# Side-chain changes in a minibinder against a Ferroglobus response regulator receiver protein

The target is a response regulator receiver protein from Ferroglobus, possibly a single domain of it. The site consists of a helical surface and neighbouring loops, where hydrophobic and charged side chains lie close together.

Target sequence: MGLKVLVVEDDPVVREILKTILKDHFVIEADNGEEAVKLYKYHKPDVVLMDIVLPDKDRIQATEEILKEDENAVIIGITAFAAAKKEAMLKAGAKEVIEKPLNRTKILEAIERYAKAK

Starting design, a 94-residue minibinder: SKELKKKKKIRMKELFKKYAKKLNIEVSNSKFYGKYLQALVDNYDKIAKEAEKDDGIKTHTFDVDGEELTIKINKASLKDLRKMLIEYLRILRQ

This is the structural model for those sequences.
């Protein structure tokens, strides 16, 4: 049914786009990496959608910190075509990195692929 | 439902009319407000990036199912674009 999804995104329009895609899920919102780590610990979400924007190392650091706390964390990156940032997020432990522009089907399929709760 | 879809179309028309003048939006056919709003959402990253470059007016023209949508936007009017698109996305979620 509905999953808990932590959305890390500082652009209010992009955040509303993600909330619209995720309307059948429970969305928790963070607008920076530090807040994302705190909300992860508190809410224990089923999946994290981490929007990566240049130059912003706090997203990579947040991914690493979350995985230190929970090695089974499901973190899916979203990026605007920065190959180096995609590679860095995958090295930090993200399950997948989806390229913008945002696509409803790609996002929902990635959530389904990785965030099965049993 | 069919009733919810009809309500959303009316709200989208009203939303479009509310912002059309402020954002210098011109359309070749005034029947598909939802499709025009979605086209702006789909192109938001491009529009926002171009508007942030400088204070100049940037013109964007999109083909939407054979109809034309034109918007003229600058850094100052980007806030109105954001408000319009956020309201549209909230209508979709209801």

At the start, binder helix 2 meets target D11, V13, V14 and I17, while helix 3 runs along the target helix from P12 to T20. Every structure and effect on binding described here is predicted by computation, not measured. Each step modifies the working design, the best so far, and its changes are kept only if the variant ranks higher.

## Helices 2 and 3 around target D11 and I17

Step 1 introduces A48K+F62Y+E87Q in helix 2, strand 2 and helix 3, replacing residues that have no steady contact with the target. The variant is a better predicted binder and becomes the working design. K48 forms a salt bridge with target D11, while Y62 and Q87 stay out of the interface. The new charge pair is a plausible explanation, although no variant separates these changes.

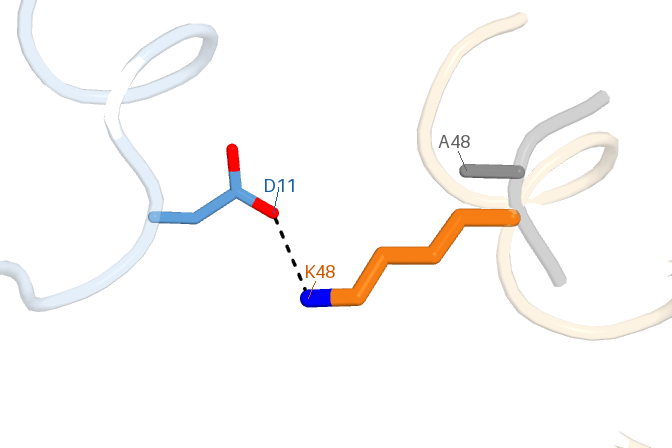
A48K beside target D11, with the old side chain in gray, the new one in orange and the target in blue. These views use one predicted model apiece and draw its polar contacts as dashes; the discussion ignores those that don't recur across predictions.

Step 2 combines Y44W+K48Y+L89E. In helix 2, Y44 hydrogen-bonds to target D11 and rests against D11, V13 and V14, while K48 pairs with D11; in helix 3, L89 lies against target E16 and I17. This variant ranks far lower and cannot be placed reliably on the target. Removing the polar partners of D11 and bringing a carboxylate near E16 could both contribute.

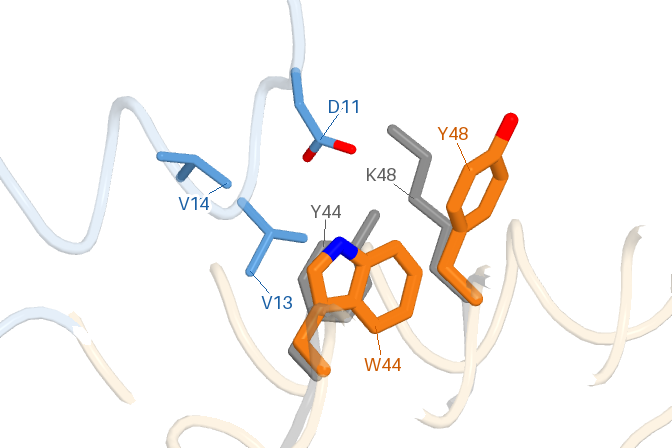
Y44W and K48Y with target D11, V13 and V14, the variant overlaid on the earlier design's pose.

Step 3, L89A, shortens the leucine that meets target E16 and I17. The design is predicted to bind more tightly, and the change is carried forward. A89 still touches both residues and adds a backbone hydrogen bond to target T20. In helix 2, D42 now reaches target P101, and D45 reaches target A80 and K100. The smaller side chain probably lets the binder settle against these loops, so removing bulk can extend an interface.

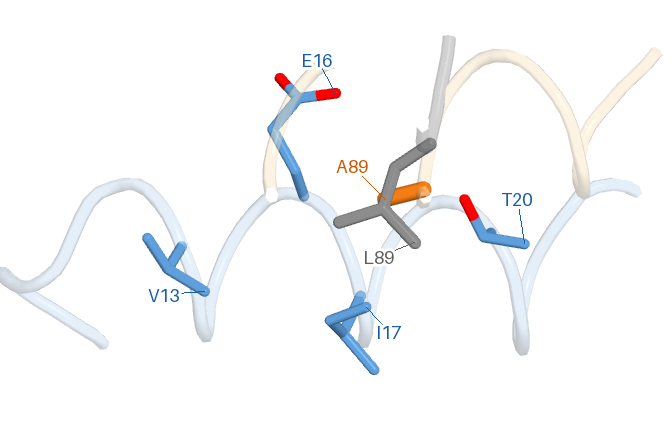
L89A with target V13, E16, I17 and T20.

Step 4 makes V41H+K46R+R93A. In helix 2, V41 touches target I17 and K46 has no steady partner. R93, in helix 3, forms a salt bridge with target E16, hydrogen-bonds to the E16 backbone and to T20, and lies along K19, T20 and K23. Predicted binding is far worse, and the binder's position is uncertain. The loss of arginine's polar network is a likely factor, though a polar histidine beside I17 may also be costly.

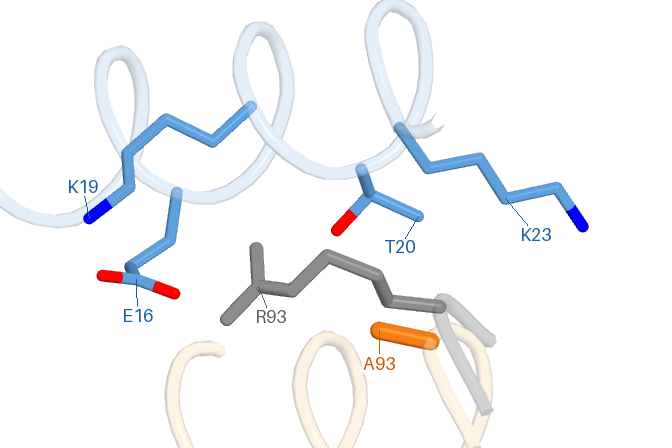
R93A with target E16, K19, T20 and K23.

## An outlying loop and the face over target V13 and I17

Step 5 places G56K in a binder loop, where the glycine has no lasting target contact. The ranking is essentially unchanged, so G56 stays. The lysine finds no partner either, presumably because it is too far from the target.

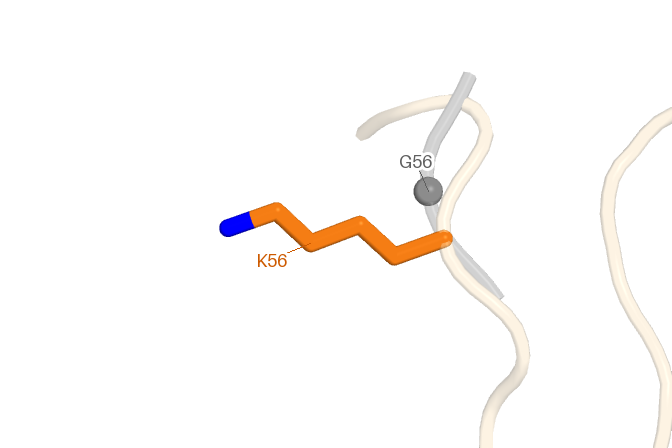
G56K, with no target residue near enough to be drawn.

In step 6, R82K exchanges the helix 3 arginine that leans on target V13. The variant is predicted to bind about as well and is not adopted. K82 keeps the V13 contact, which suggests that the hydrocarbon portion of either side chain can serve.

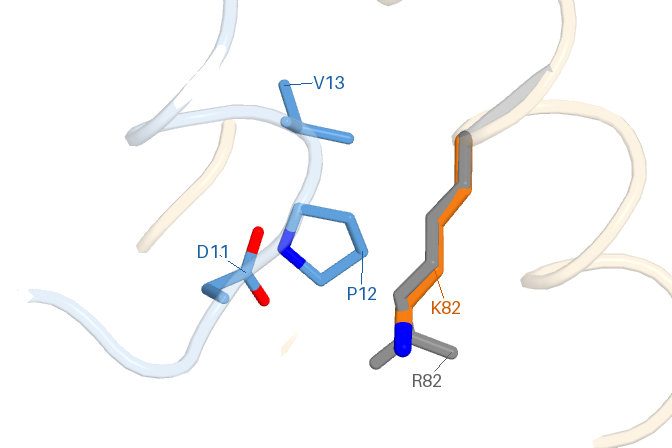
R82K with target D11, P12 and V13.

Step 7, A89K, replaces the alanine that sits against target E16 and I17 and bonds through its backbone to T20. The result is a much poorer predicted binder. K89 retains these interactions and also presses against T20, but binder D42 loses target P101 and binder D45 loses target A80. A long side chain here seems to hold helix 2 away from the loops, as leucine may have done, and no salt bridge to E16 appears in return.

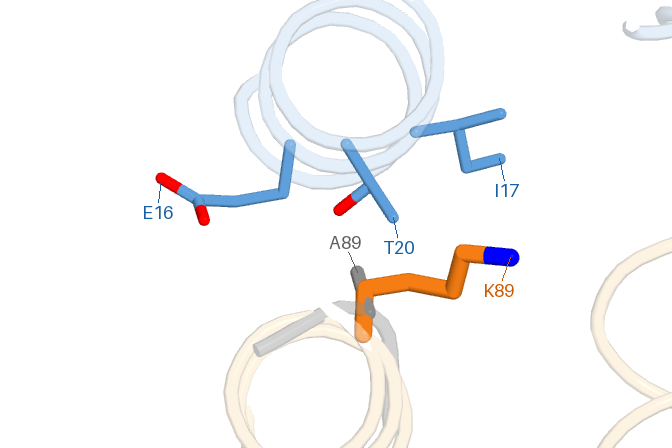
A89K with target E16, I17 and T20.

Step 8 applies V41L+Y44E+A89G. V41 meets target I17, Y44 covers target D11, V13 and V14, and A89 contacts target E16, I17 and T20. The variant is predicted to bind far more weakly, with no dependable arrangement of the complex. Glutamate would put a negative charge near D11 in place of an aromatic ring, and glycine tends to destabilize helices, but the loss cannot be assigned to one change.

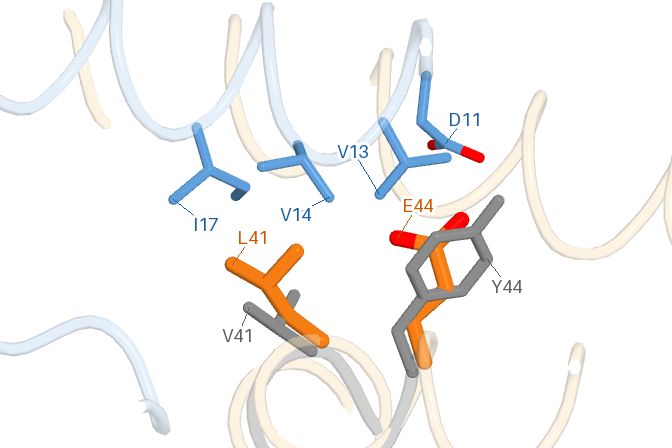
Y44E and V41L with target D11, V13, V14 and I17, the variant superimposed on the earlier design's pose.

## The binder's periphery and the end of helix 3

Step 9 brings F32M+K46L+E52L to a loop and helix 2, at positions without stable target contacts. Predicted binding stays about level, and the working design is retained. None of the new residues engages the target, so the added hydrophobic surface apparently has nothing there to cover.

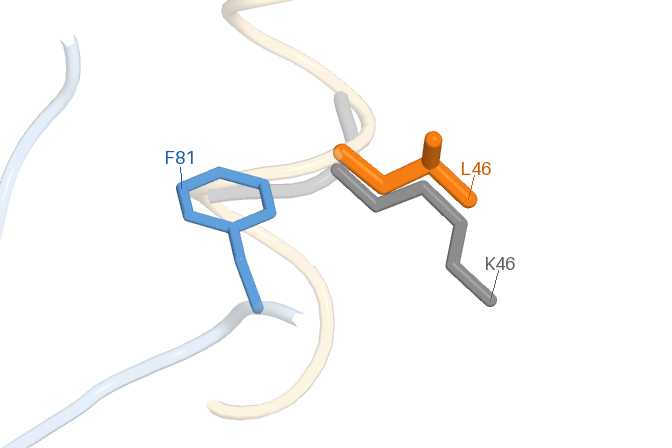
K46L with target F81.

Step 10 makes R93M alone, replacing the arginine that bonds to target E16 and T20 and extends past K19 and K23. The design ranks much lower. M93 touches only T20, against which binder L92 now also rests. Methionine is long and flexible but lacks arginine's charge and hydrogen-bond donors, which points to the polar interactions as the main value of R93.

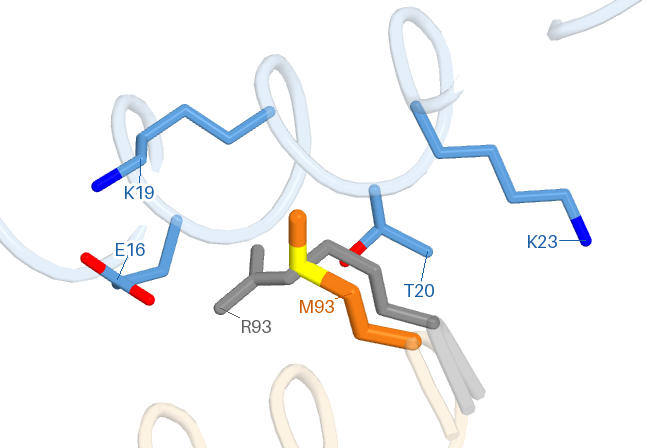
R93M with target E16, K19, T20 and K23.

Step 11 alters helix 3 with R82L+R90K+L92D. R82 contacts target V13, R90 forms a salt bridge with target E16, and L92 grazes target T20 and K23. This combination is predicted to bind far worse. L82 keeps V13 and D92 lies against T20, but K90 only brushes E16 and T20, without the salt bridge. That loss may matter, as may a new negative charge in the region of E16; the effects are not separated.

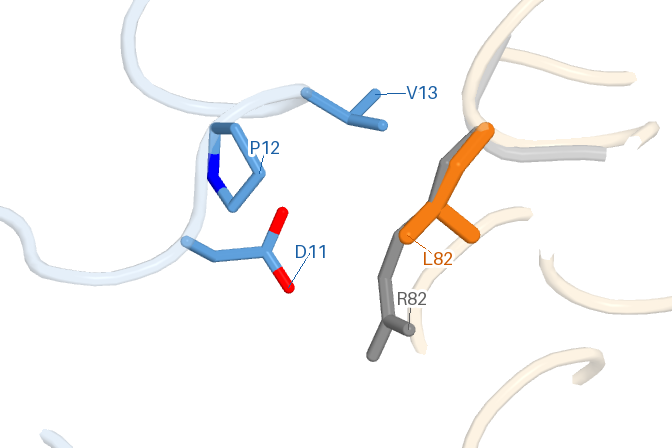
R82L with target D11, P12 and V13.

Step 12 spreads A20S+S30G+K46L across binder helix 1, a loop and helix 2, where the original residues make no persistent target contact. The variant is a comparable predicted binder and is set aside. Its new residues also remain outside the interface, which probably explains the tolerance.

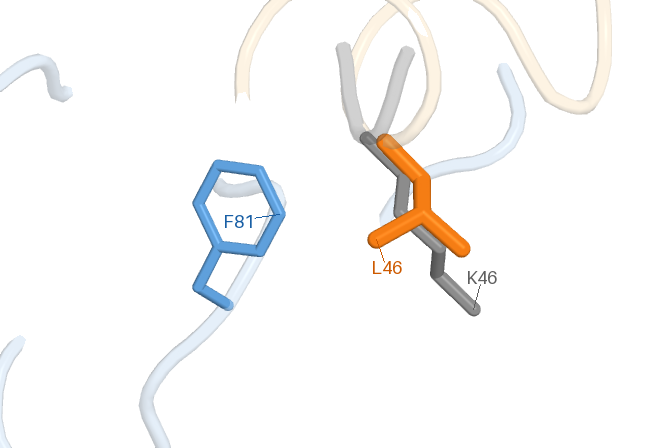
K46L shown near target F81.

## Helix 2 and the target loops

Step 13, D45E, lengthens the aspartate that touches target A80 and K100 and forms a salt bridge with K100. It ranks about the same, and D45 is kept. E45 preserves the salt bridge, no longer touches A80 and comes near the like charge of target D51. Either acid appears adequate as a partner for K100.

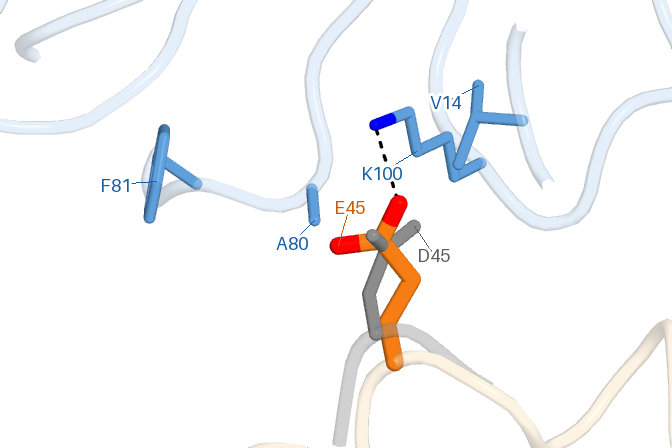
D45E with target V14, A80, F81 and K100.

Step 14 introduces Y44V+L92F+Q94R. Y44 hydrogen-bonds to target D11 and covers V13 and V14, whereas L92 skims target T20 and K23 and the terminal Q94 just reaches K23. Predicted binding is much weaker. V44 touches only V13, F92 remains marginal and R94 has no steady partner. Binder D45 loses its packing against target K100 and approaches the like-charged D11, while R93 no longer rests on target K19 and T20. Losing the tyrosine may shift the whole interface, although the accompanying changes could share responsibility.

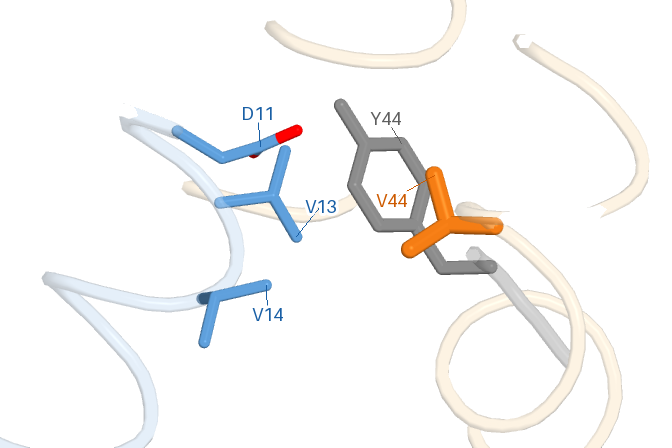
Y44V with target D11, V13 and V14.

## Helix 3 along target E16 and T20

Step 15, L92I, swaps the leucine in light contact with target T20 and K23 for its isomer. Predicted binding shows no clear difference, so L92 remains. I92 sits more fully against T20, but this contact at the rim seems to add little.

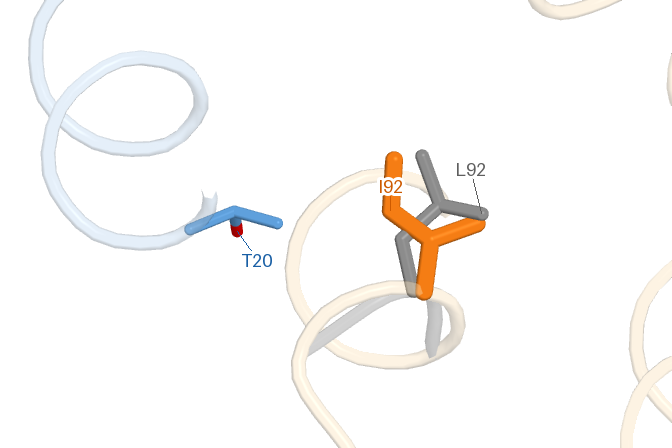
L92I with target T20.

Step 16, R93D, reverses the charge of the residue that bonds to target E16 and T20. The variant is a far poorer predicted binder. D93 merely touches T20. Aspartate is probably too short to span this surface, and its negative charge cannot pair with E16.

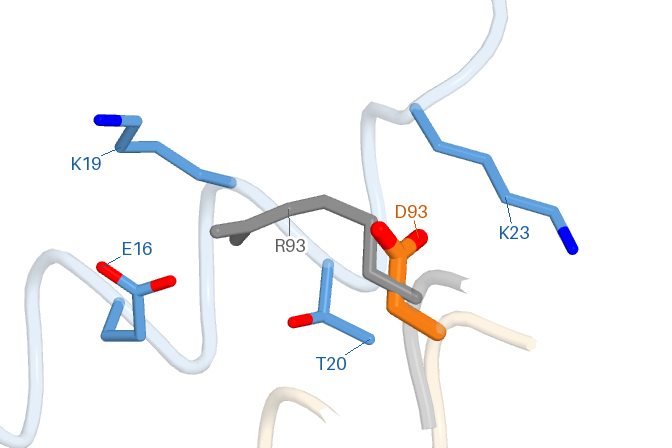
R93D with target E16, K19, T20 and K23.

Step 17, R93Y, puts an aromatic ring in place of the same arginine, the partner of target E16, K19, T20 and K23. It ranks far below the working design. Y93 lies against target T20, I21 and R104 and makes a backbone hydrogen bond to K23. Meanwhile binder V41 loses target I17, and A89 loses its E16 contact and its bond to T20. The ring seems to favor a shifted pose whose new contacts do not make up for the old ones.

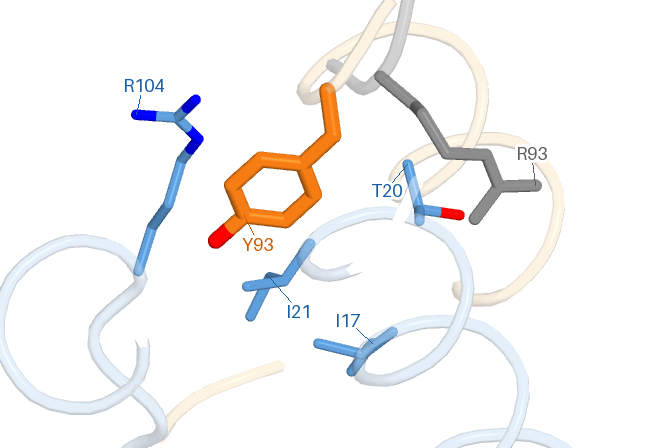
R93Y with target I17, T20, I21 and R104, the old binder overlaid on the new pose.

Step 18 combines D45W+K46L+I86R. D45 touches target A80 and pairs with K100, K46 has no steady contact, and I86 in helix 3 covers target P12, V13 and E16. The variant is predicted to bind worse. W45 keeps only A80, while R86 meets the same residues as the isoleucine. The missing K100 salt bridge and a charged group beside nonpolar P12 and V13 are both possible causes.

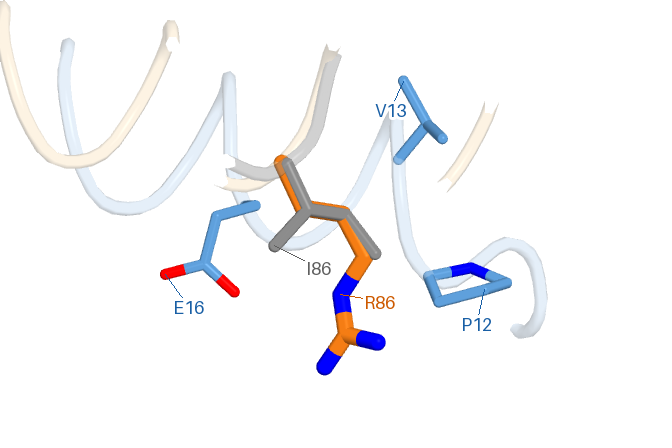
I86R with target P12, V13 and E16.

Step 19, A89P, changes the alanine lying against target E16 and I17, with its backbone bond to T20. The design is predicted to bind much more weakly. P89 keeps all of these contacts, so they do not explain the result. Proline lacks the amide hydrogen that helical bonding uses and may strain helix 3.

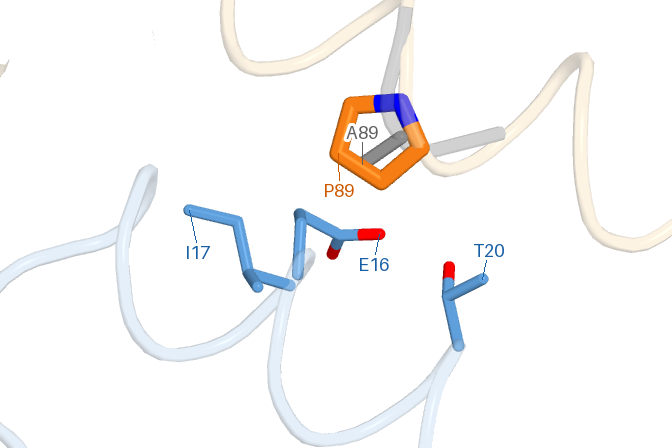
A89P with target E16, I17 and T20.

## The whole interface

The best design is the one from step 3, carrying A48K+F62Y+E87Q+L89A. It ranks far higher than the starting design, and its interface is predicted with confidence.

Final sequence: SKELKKKKKIRMKELFKKYAKKLNIEVSNSKFYGKYLQALVDNYDKIKKEAEKDDGIKTHTYDVDGEELTIKINKASLKDLRKMLIQYARILRQ

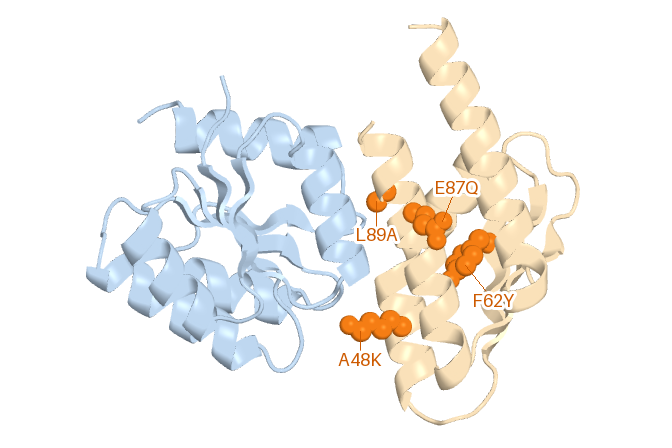
The final complex, with the target in pale blue, the binder in pale orange and the side chains that differ from the start as orange spheres.

The predictions favor a binder that covers the target's hydrophobic V13, V14 and I17 and pairs with the charges around them. On helix 2, this means a tyrosine at position 44, offering both a ring for packing and a hydrogen bond to target D11, along with a lysine at 48 for D11 and either acid at 45 for target K100. Nonpolar V41, L85 and I86 complete the cover. Support for Y44, K48, V41 and I86 comes from contacts and combined changes, and for L85 from contacts alone.

The clearest preferences, shown by single changes, lie on helix 3. Position 89 favors a small, helix-compatible alanine over leucine, lysine or proline. Position 93 favors arginine, which bonds to target E16 and T20, while methionine, aspartate and tyrosine all rank far lower. R90 also pairs with E16 and is probably worth keeping. Position 82 accepts arginine or lysine, position 92 accepts leucine or isoleucine, and steps confined to positions outside the interface make little difference. The predictions argue against bulk or proline at 89, against replacing R93 and, less certainly, against taking away the partners of target D11 and K100.